Point mutations in a minibinder against a Clavibacter DUF4913 protein

The target was a DUF4913 domain-containing protein from Clavibacter.

Target sequence: MDDLFVEWVVEHCASVEYVWTEKRPSWCPEWWKHPEAVERLFALWTARTQAYANDEDLAAASSWWVYHWDHHAPILFDSRTGPFRNCNKEARAPVRGRGRAHPLIDATRPPAGWARSAPSQ

Starting binder sequence: DLENLSLTTIRQIVAAVLAYVARVQRRLRRQRHHHHHHHHKDSDKRAEAIIRSLIAELEEARRIYADDPRKFRLIDKALRALRRVLREVEEALQ

The predicted pose of the binder on its target:
């Protein structure tokens, strides 16, 4: 399960077409070191799996974007208050090539043996 | 732990597996249409490893729930999908 979660995070982040308007989003490629980000992304992943498996509610996929992603993403990427606020923002800048956007949210994979654990006491 | 999983938990696992299979299949189809298959060997090797690990876990789960028709059918569905995509990944790695 954790392997599928990690693969989803990597692929989803690479697919997000976040447009720069005034600020760069706050993000850390080592997202798996940030417990709040991990738990929010895990909740997003489980909700997306349910939404896209729901053959009885064709609007469920859209509702996932509107009611889940759009509420978590502003919090995750907030450079002042978000879980990544102390990360190096320049390291997360989009890699420009000939006017084409590269993935703006670069997510690396955790080391072998990593697990989504409950926080330490 | 594969033992004592509820039907709801098995449905969630199977849904996650099928979603992953679909994403791998979509990526492989794009690679073939764009002649970029040489650029994806690391991702295909990673997918192969994940798929083989999932097959091993779900074969054990299918054995554990052999006497539960609803759980068995769900696990078997995921296994068939995993085996199909494994063949596609292996072909991409040749």
């Amino acid at each position: 399960m954790d392997d599928l979660f990690v693969e989803w995070v990597v692929e989803h982040c690479a697919s997000v077409e976040y447009v720069w308007t005034e600020k760069r989003p706050s993000w850390c490629p080592e997202w798996w070191k940030h417990p709040e980000a991990v738990e929010r992304l895990f909740a997003l992943w489980t909700a997306r799996t349910q939404a896209y498996a729901n053959d009885e509610d064709l609007a469920a996929a859209s509702s996932w974007w509107v009611y889940h992603w759009d509420h978590h993403a502003p919090i995750l990427f907030d450079s002042r208050t978000g879980p990544f606020r102390n990360c190096n923002k320049e390291a997360r800048a989009p890699v420009r090539g000939r006017g084409r956007a590269h993935p703006l949210i670069d997510a690396t994979r955790p080391p072998a043996g990593w697990a989504r654990s409950a926080p330490s006491q | 732990d594969l033992e004592n999983l509820s039907l709801t938990t098995i449905r969630q696992i199977v849904a996650a597996v099928l979603a992953y299979v679909a994403r791998v299949q979509r990526r492989l189809r794009r690679q073939r249409h764009h002649h970029h298959h040489h650029h994806h060997k690391d991702s295909d090797k990673r997918a192969e490893a994940i798929i083989r690990s999932l097959i091993a876990e779900l074969e054990e789960a299918r054995r554990i729930y052999a006497d539960d028709p609803r759980k068995f059918r769900l696990i078997d569905k995921a296994l068939r999908a995993l085996r199909r995509v494994l063949r596609e990944v292996e072909e991409a790695l040749q």

All structures and effects on binding described here were computed, and none was measured in a laboratory.

The first mutant, R23->G in binder helix 1, was predicted to bind far less strongly than the starting design. R23 had rested against target W8 and formed a salt bridge with target E11, and glycine kept neither contact. Glycine also tends to destabilize helices, which may have added to the loss. The starting sequence remained the working design.

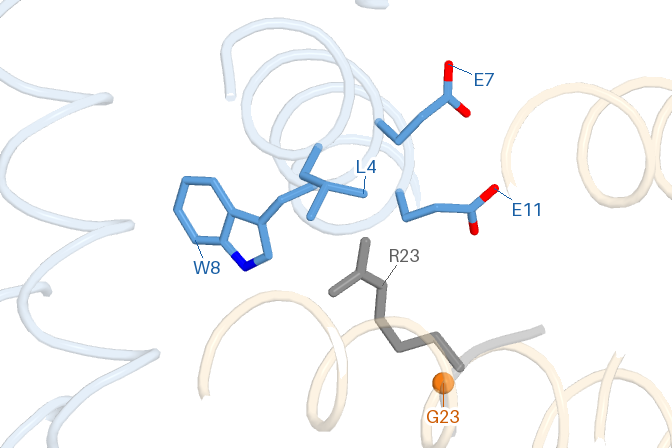
R23->G, with the old side chain in gray, the new residue in orange, and target L4, E7, W8 and E11 in blue. Dashes in these pictures mark polar contacts in a single prediction; some don't hold up in repeat predictions, and the text doesn't count them.

A15->L, also in helix 1, came out ahead of the working design in the prediction. Alanine had only grazed target T49 and A53, whereas leucine reached far enough to sit against A53. One turn away, binder Q12 gained contact with target T46 and hydrogen bonds to the T46 backbone and target Q50. The added nonpolar contact may have settled this stretch of helix onto the target. L15 was carried forward.

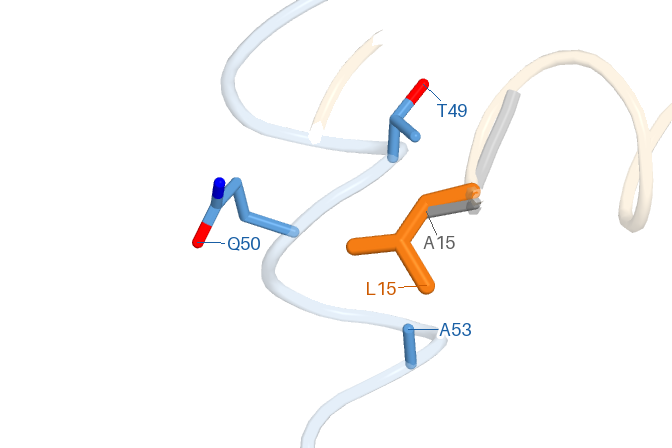
A15->L beside target T49, Q50 and A53.

According to the prediction, A16->V in helix 1 made the binder worse at holding the target. Valine kept alanine's contact with target W45 and added target L4, but binder Q12 lost its backbone hydrogen bond and its packing against target T46 and Q50. A side chain branched so near the backbone may have nudged the helix away. A16 stayed.

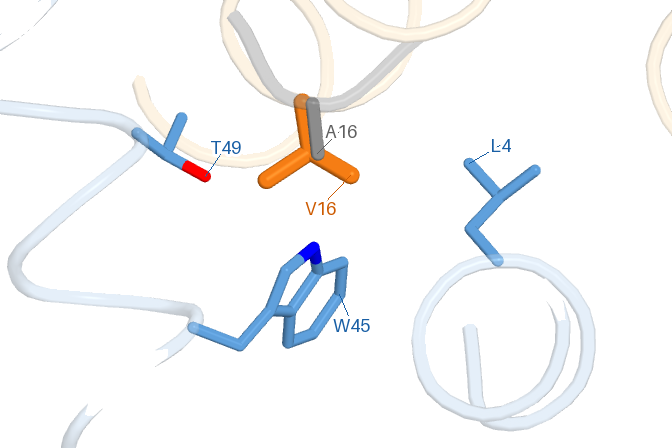
A16->V beside target L4, W45 and T49.

The I13->V mutant, in helix 1, was predicted to bind about as strongly as the working design. Both side chains lay against target M1, so isoleucine's extra carbon appeared dispensable. The mutation was not kept.

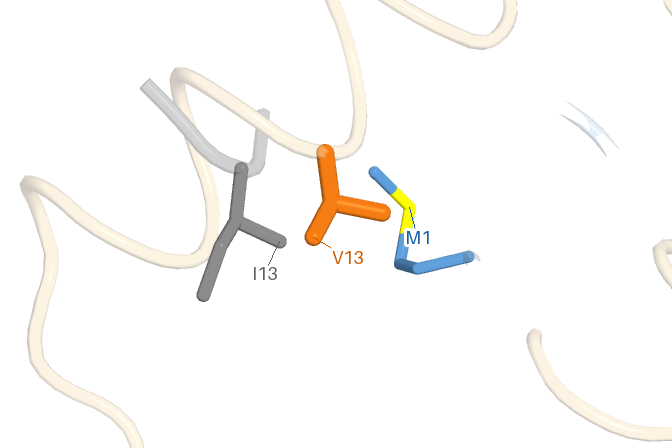
I13->V beside target M1.

E57->Q, in binder helix 2, came out roughly level in the model. Glutamate had just brushed target M1, and glutamine made no lasting contact, suggesting that this charge mattered little to the interface. E57 stayed.

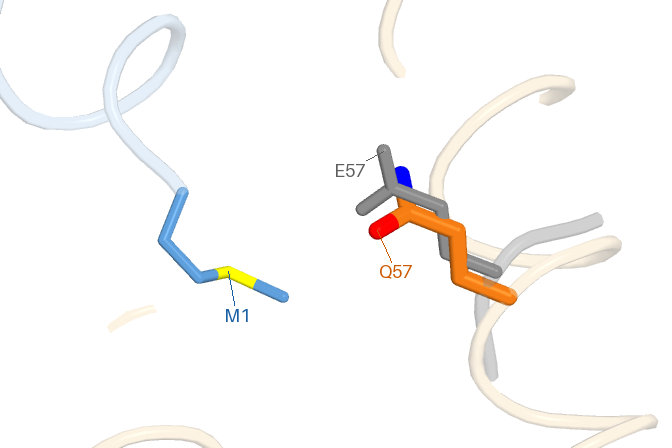
E57->Q near target M1.

By the prediction, L15->Q weakened the binder's hold. Glutamine still met target A53, but binder Q12 lost the interactions with target T46 and Q50 that had arrived with leucine. Taken with alanine's result, this suggested that position 15 needed both reach and nonpolar character. L15 was retained.

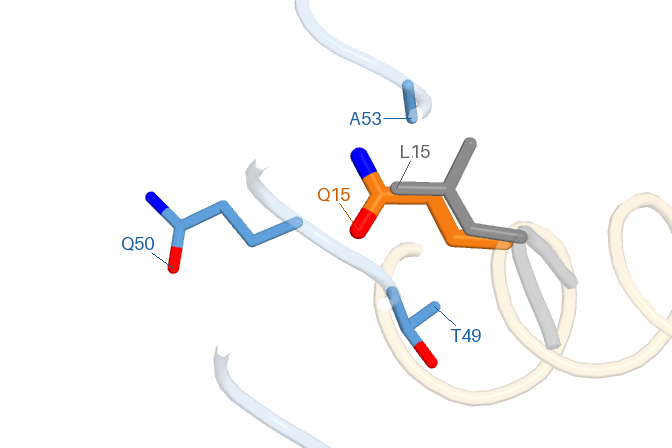
L15->Q beside target T49, Q50 and A53.

The R46->K mutant, in helix 2, was computed to bind less strongly than the working design. Lysine, like arginine, lay against target R109 despite their shared positive charge, and binder Q12 lost its packing against target T46. Two arginines can stack their flat guanidinium groups, an option lysine lacks, which might account for the difference. R46 stayed.

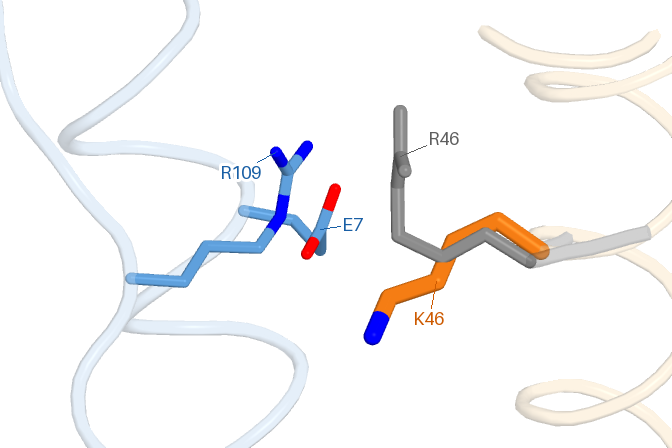
R46->K beside target E7 and R109.

I50->R, in helix 2, fell far behind in the prediction. Isoleucine had leaned on target E7. Arginine kept that contact and formed salt bridges with target D3 and E7, while binder R27 gained one with target E11. However, the new charge sat near target R109, and binder Q12 lost its backbone hydrogen bond and its packing against target T46 and Q50. Repulsion and a shifted fit plausibly outweighed the salt bridges. The mutation was dropped.

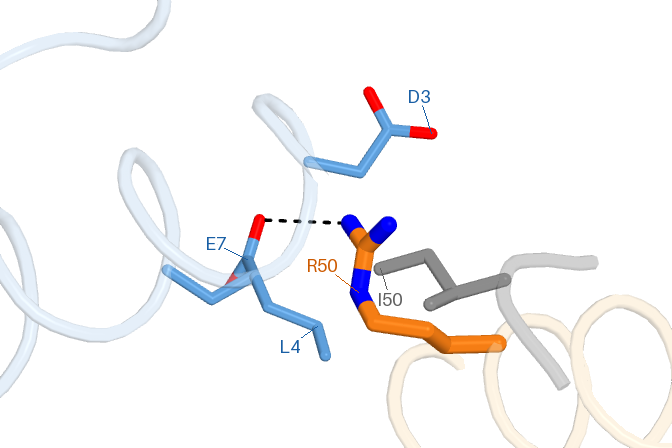
I50->R beside target D3, L4 and E7.

In the model, A16->I left the binder worse at holding the target. Isoleucine reached target M1 and L4 as well as W45, yet binder Q12 gave up the same contacts as with valine. Both residues branch at the beta carbon, which supported the idea that this shape fitted poorly here. A16 again stayed.

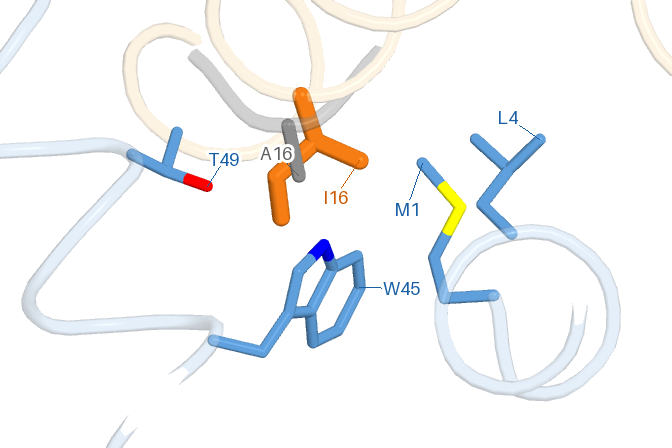
A16->I beside target M1, L4, W45 and T49.

Predicted binding for the R46->Y mutant was weaker than for the working design. Tyrosine stayed against target R109 without the like-charge pairing, and it also touched and hydrogen-bonded to target E7. These seemingly favorable contacts did not explain the result. R46 was retained.

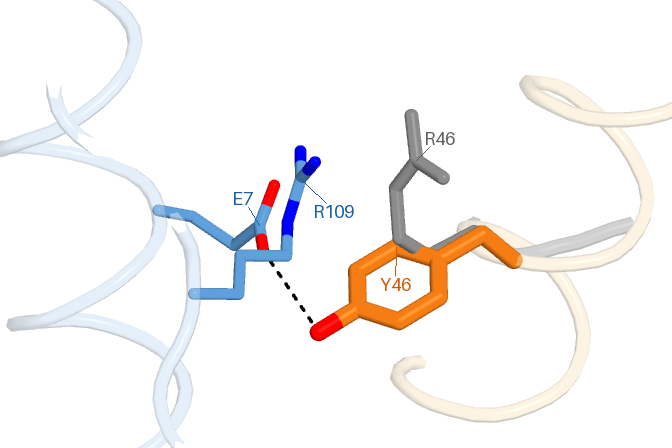
R46->Y beside target E7 and R109.

I13->E was computed to be about level with the working design. Glutamate lay against target M1 as isoleucine had, perhaps using its methylene groups and leaving the charge in solvent. I13 stayed.

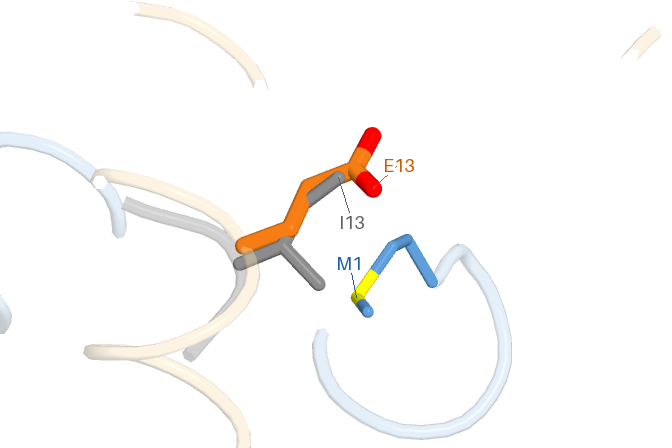
I13->E beside target M1.

According to the prediction, I50->E made the binder far worse at holding the target. The model could not place this mutant reliably, so no new contacts could be read. Isoleucine had sat against target E7, where a second carboxylate would probably be repelled. With arginine also faring badly, the position seemed to prefer a nonpolar side chain, and I50 was kept.

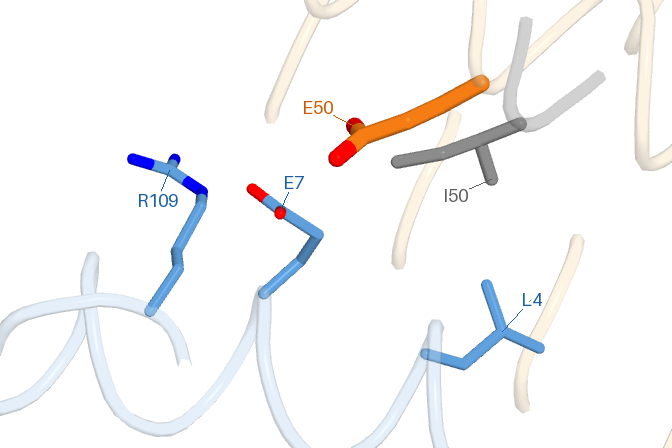
I50->E with target L4, E7 and R109.

The A19->Q mutant, in helix 1, was predicted to bind more strongly than the working design. Alanine had made no consistent contact, while glutamine reached target T49 and hydrogen-bonded to its backbone. Binder Q12 lost its packing against target T46 but kept its hydrogen bonds. The longer polar side chain appeared to supply an extra anchor on the same target helix. Q19 was carried forward alongside L15.

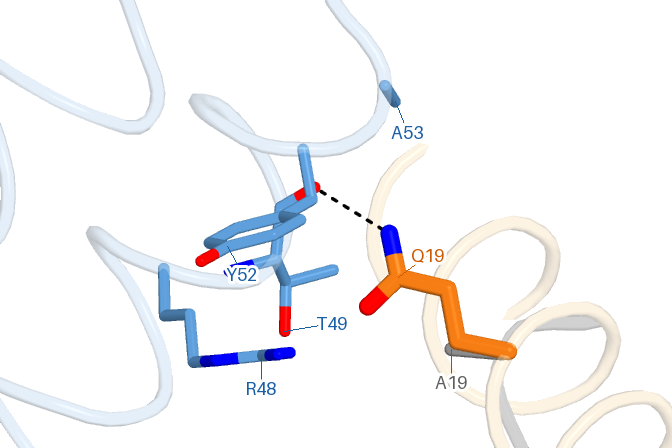
A19->Q beside target R48, T49, Y52 and A53.

L54->T, in helix 2, came out about even with the new working design in the model. Leucine had nestled against target L4, which the smaller threonine only skimmed. Binder V17 picked up contact with L4 and may have compensated. L54 stayed.

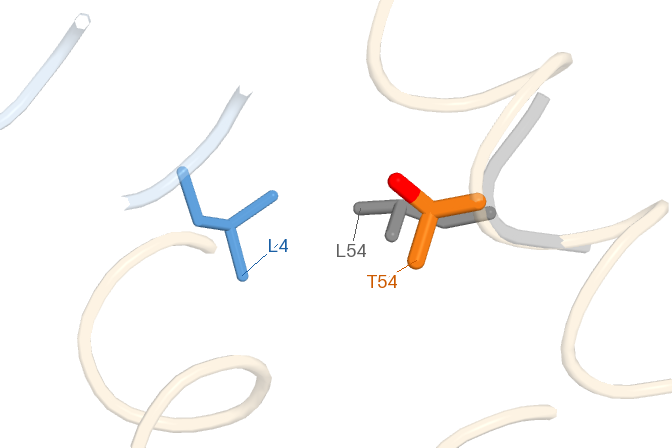
L54->T beside target L4.

By the prediction, A16->M left the binder's hold about the same. Methionine kept target W45 and added target M1, T46 and T49, at no cost to binder Q12. Its flexible, unbranched chain suggested that shape, more than size, had hindered valine and isoleucine, although those were tried before Q19 was present. The mutation was not adopted.

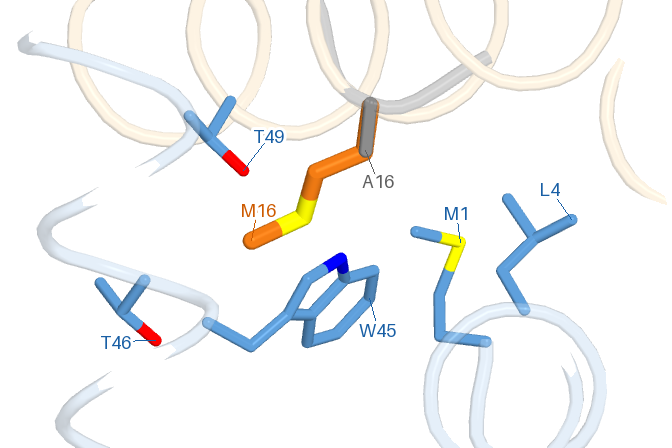
A16->M beside target M1, L4, W45, T46 and T49.

The Q12->T mutant, in helix 1, was computed to bind less strongly. Threonine kept a hydrogen bond to target Q50 but lost glutamine's bond to the target T46 backbone and its packing against target T49 and Q50. It was probably too short to span these residues. Q12 was retained.

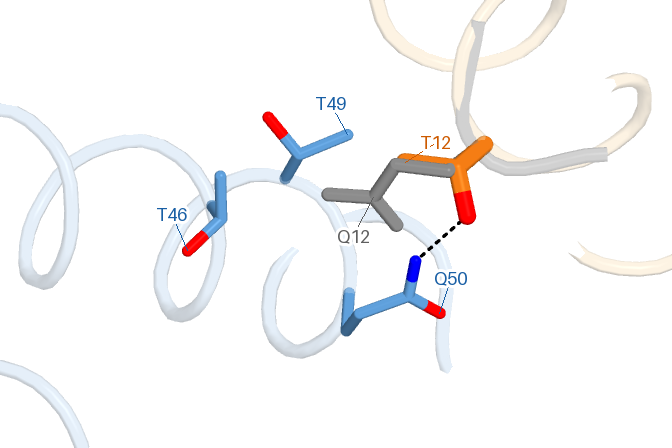
Q12->T beside target T46, T49 and Q50.

I13->M came out roughly level in the prediction. Methionine preserved the contact with target M1, which binder L54 now also reached. Together with valine and glutamate, this marked position 13 as tolerant. I13 stayed.

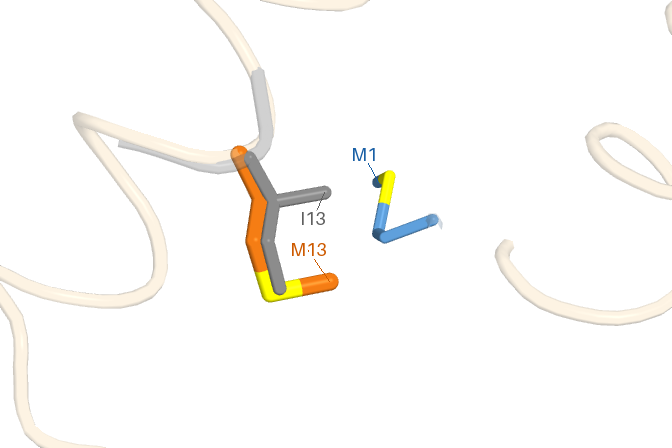
I13->M beside target M1.

According to the model, R11->K in helix 1 made the binder no better or worse at holding the target. Neither side chain engaged the target consistently, and the charge was unchanged. R11 stayed.

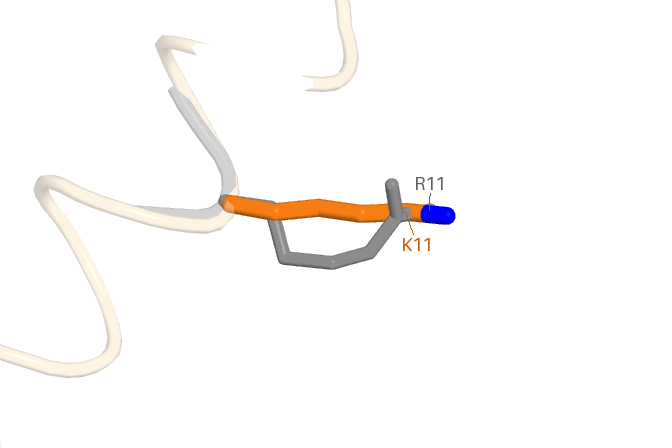
R11->K, with no target residue near enough to be drawn.

The best design overall carried A15->L and A19->Q. It was predicted to bind better than the starting design, and its interface was modelled with confidence.

Final binder sequence: DLENLSLTTIRQIVLAVLQYVARVQRRLRRQRHHHHHHHHKDSDKRAEAIIRSLIAELEEARRIYADDPRKFRLIDKALRALRRVLREVEEALQ

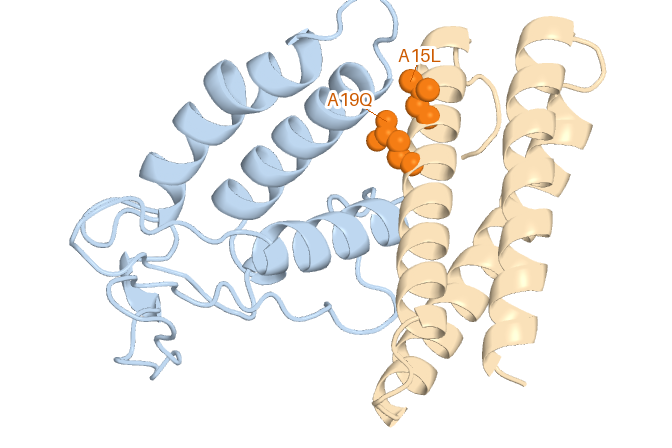
The final complex, with the target in pale blue, the binder in pale orange, and binder L15 and Q19 as orange spheres.

The predictions favored a binder whose helix 1 followed the target helix from W45 to A53, with glutamines at 12 and 19 long enough to hydrogen-bond to the target backbone and a nonpolar leucine at 15 against target A53. Binder position 16, against target W45, suited alanine or flexible methionine. At the target's acidic N-terminal helix, they favored arginine at 23 to pair with target E11 and nonpolar isoleucine at 50 against target D3 and E7. Binder Y20 also lay against target L4 and E7 but was never varied. Beside target R109, arginine at 46 was preferred to lysine or tyrosine despite the like charge. Binder positions 11, 13, 54 and 57 tolerated the mutations tried.

The predictions argued most strongly against glycine at 23 and a charge of either sign at 50, and also against beta-branched residues at 16, glutamine at 15 and the shorter threonine at 12. Extra contacts, even salt bridges, brought no predicted gain when binder Q12 lost its hydrogen bond to the target backbone.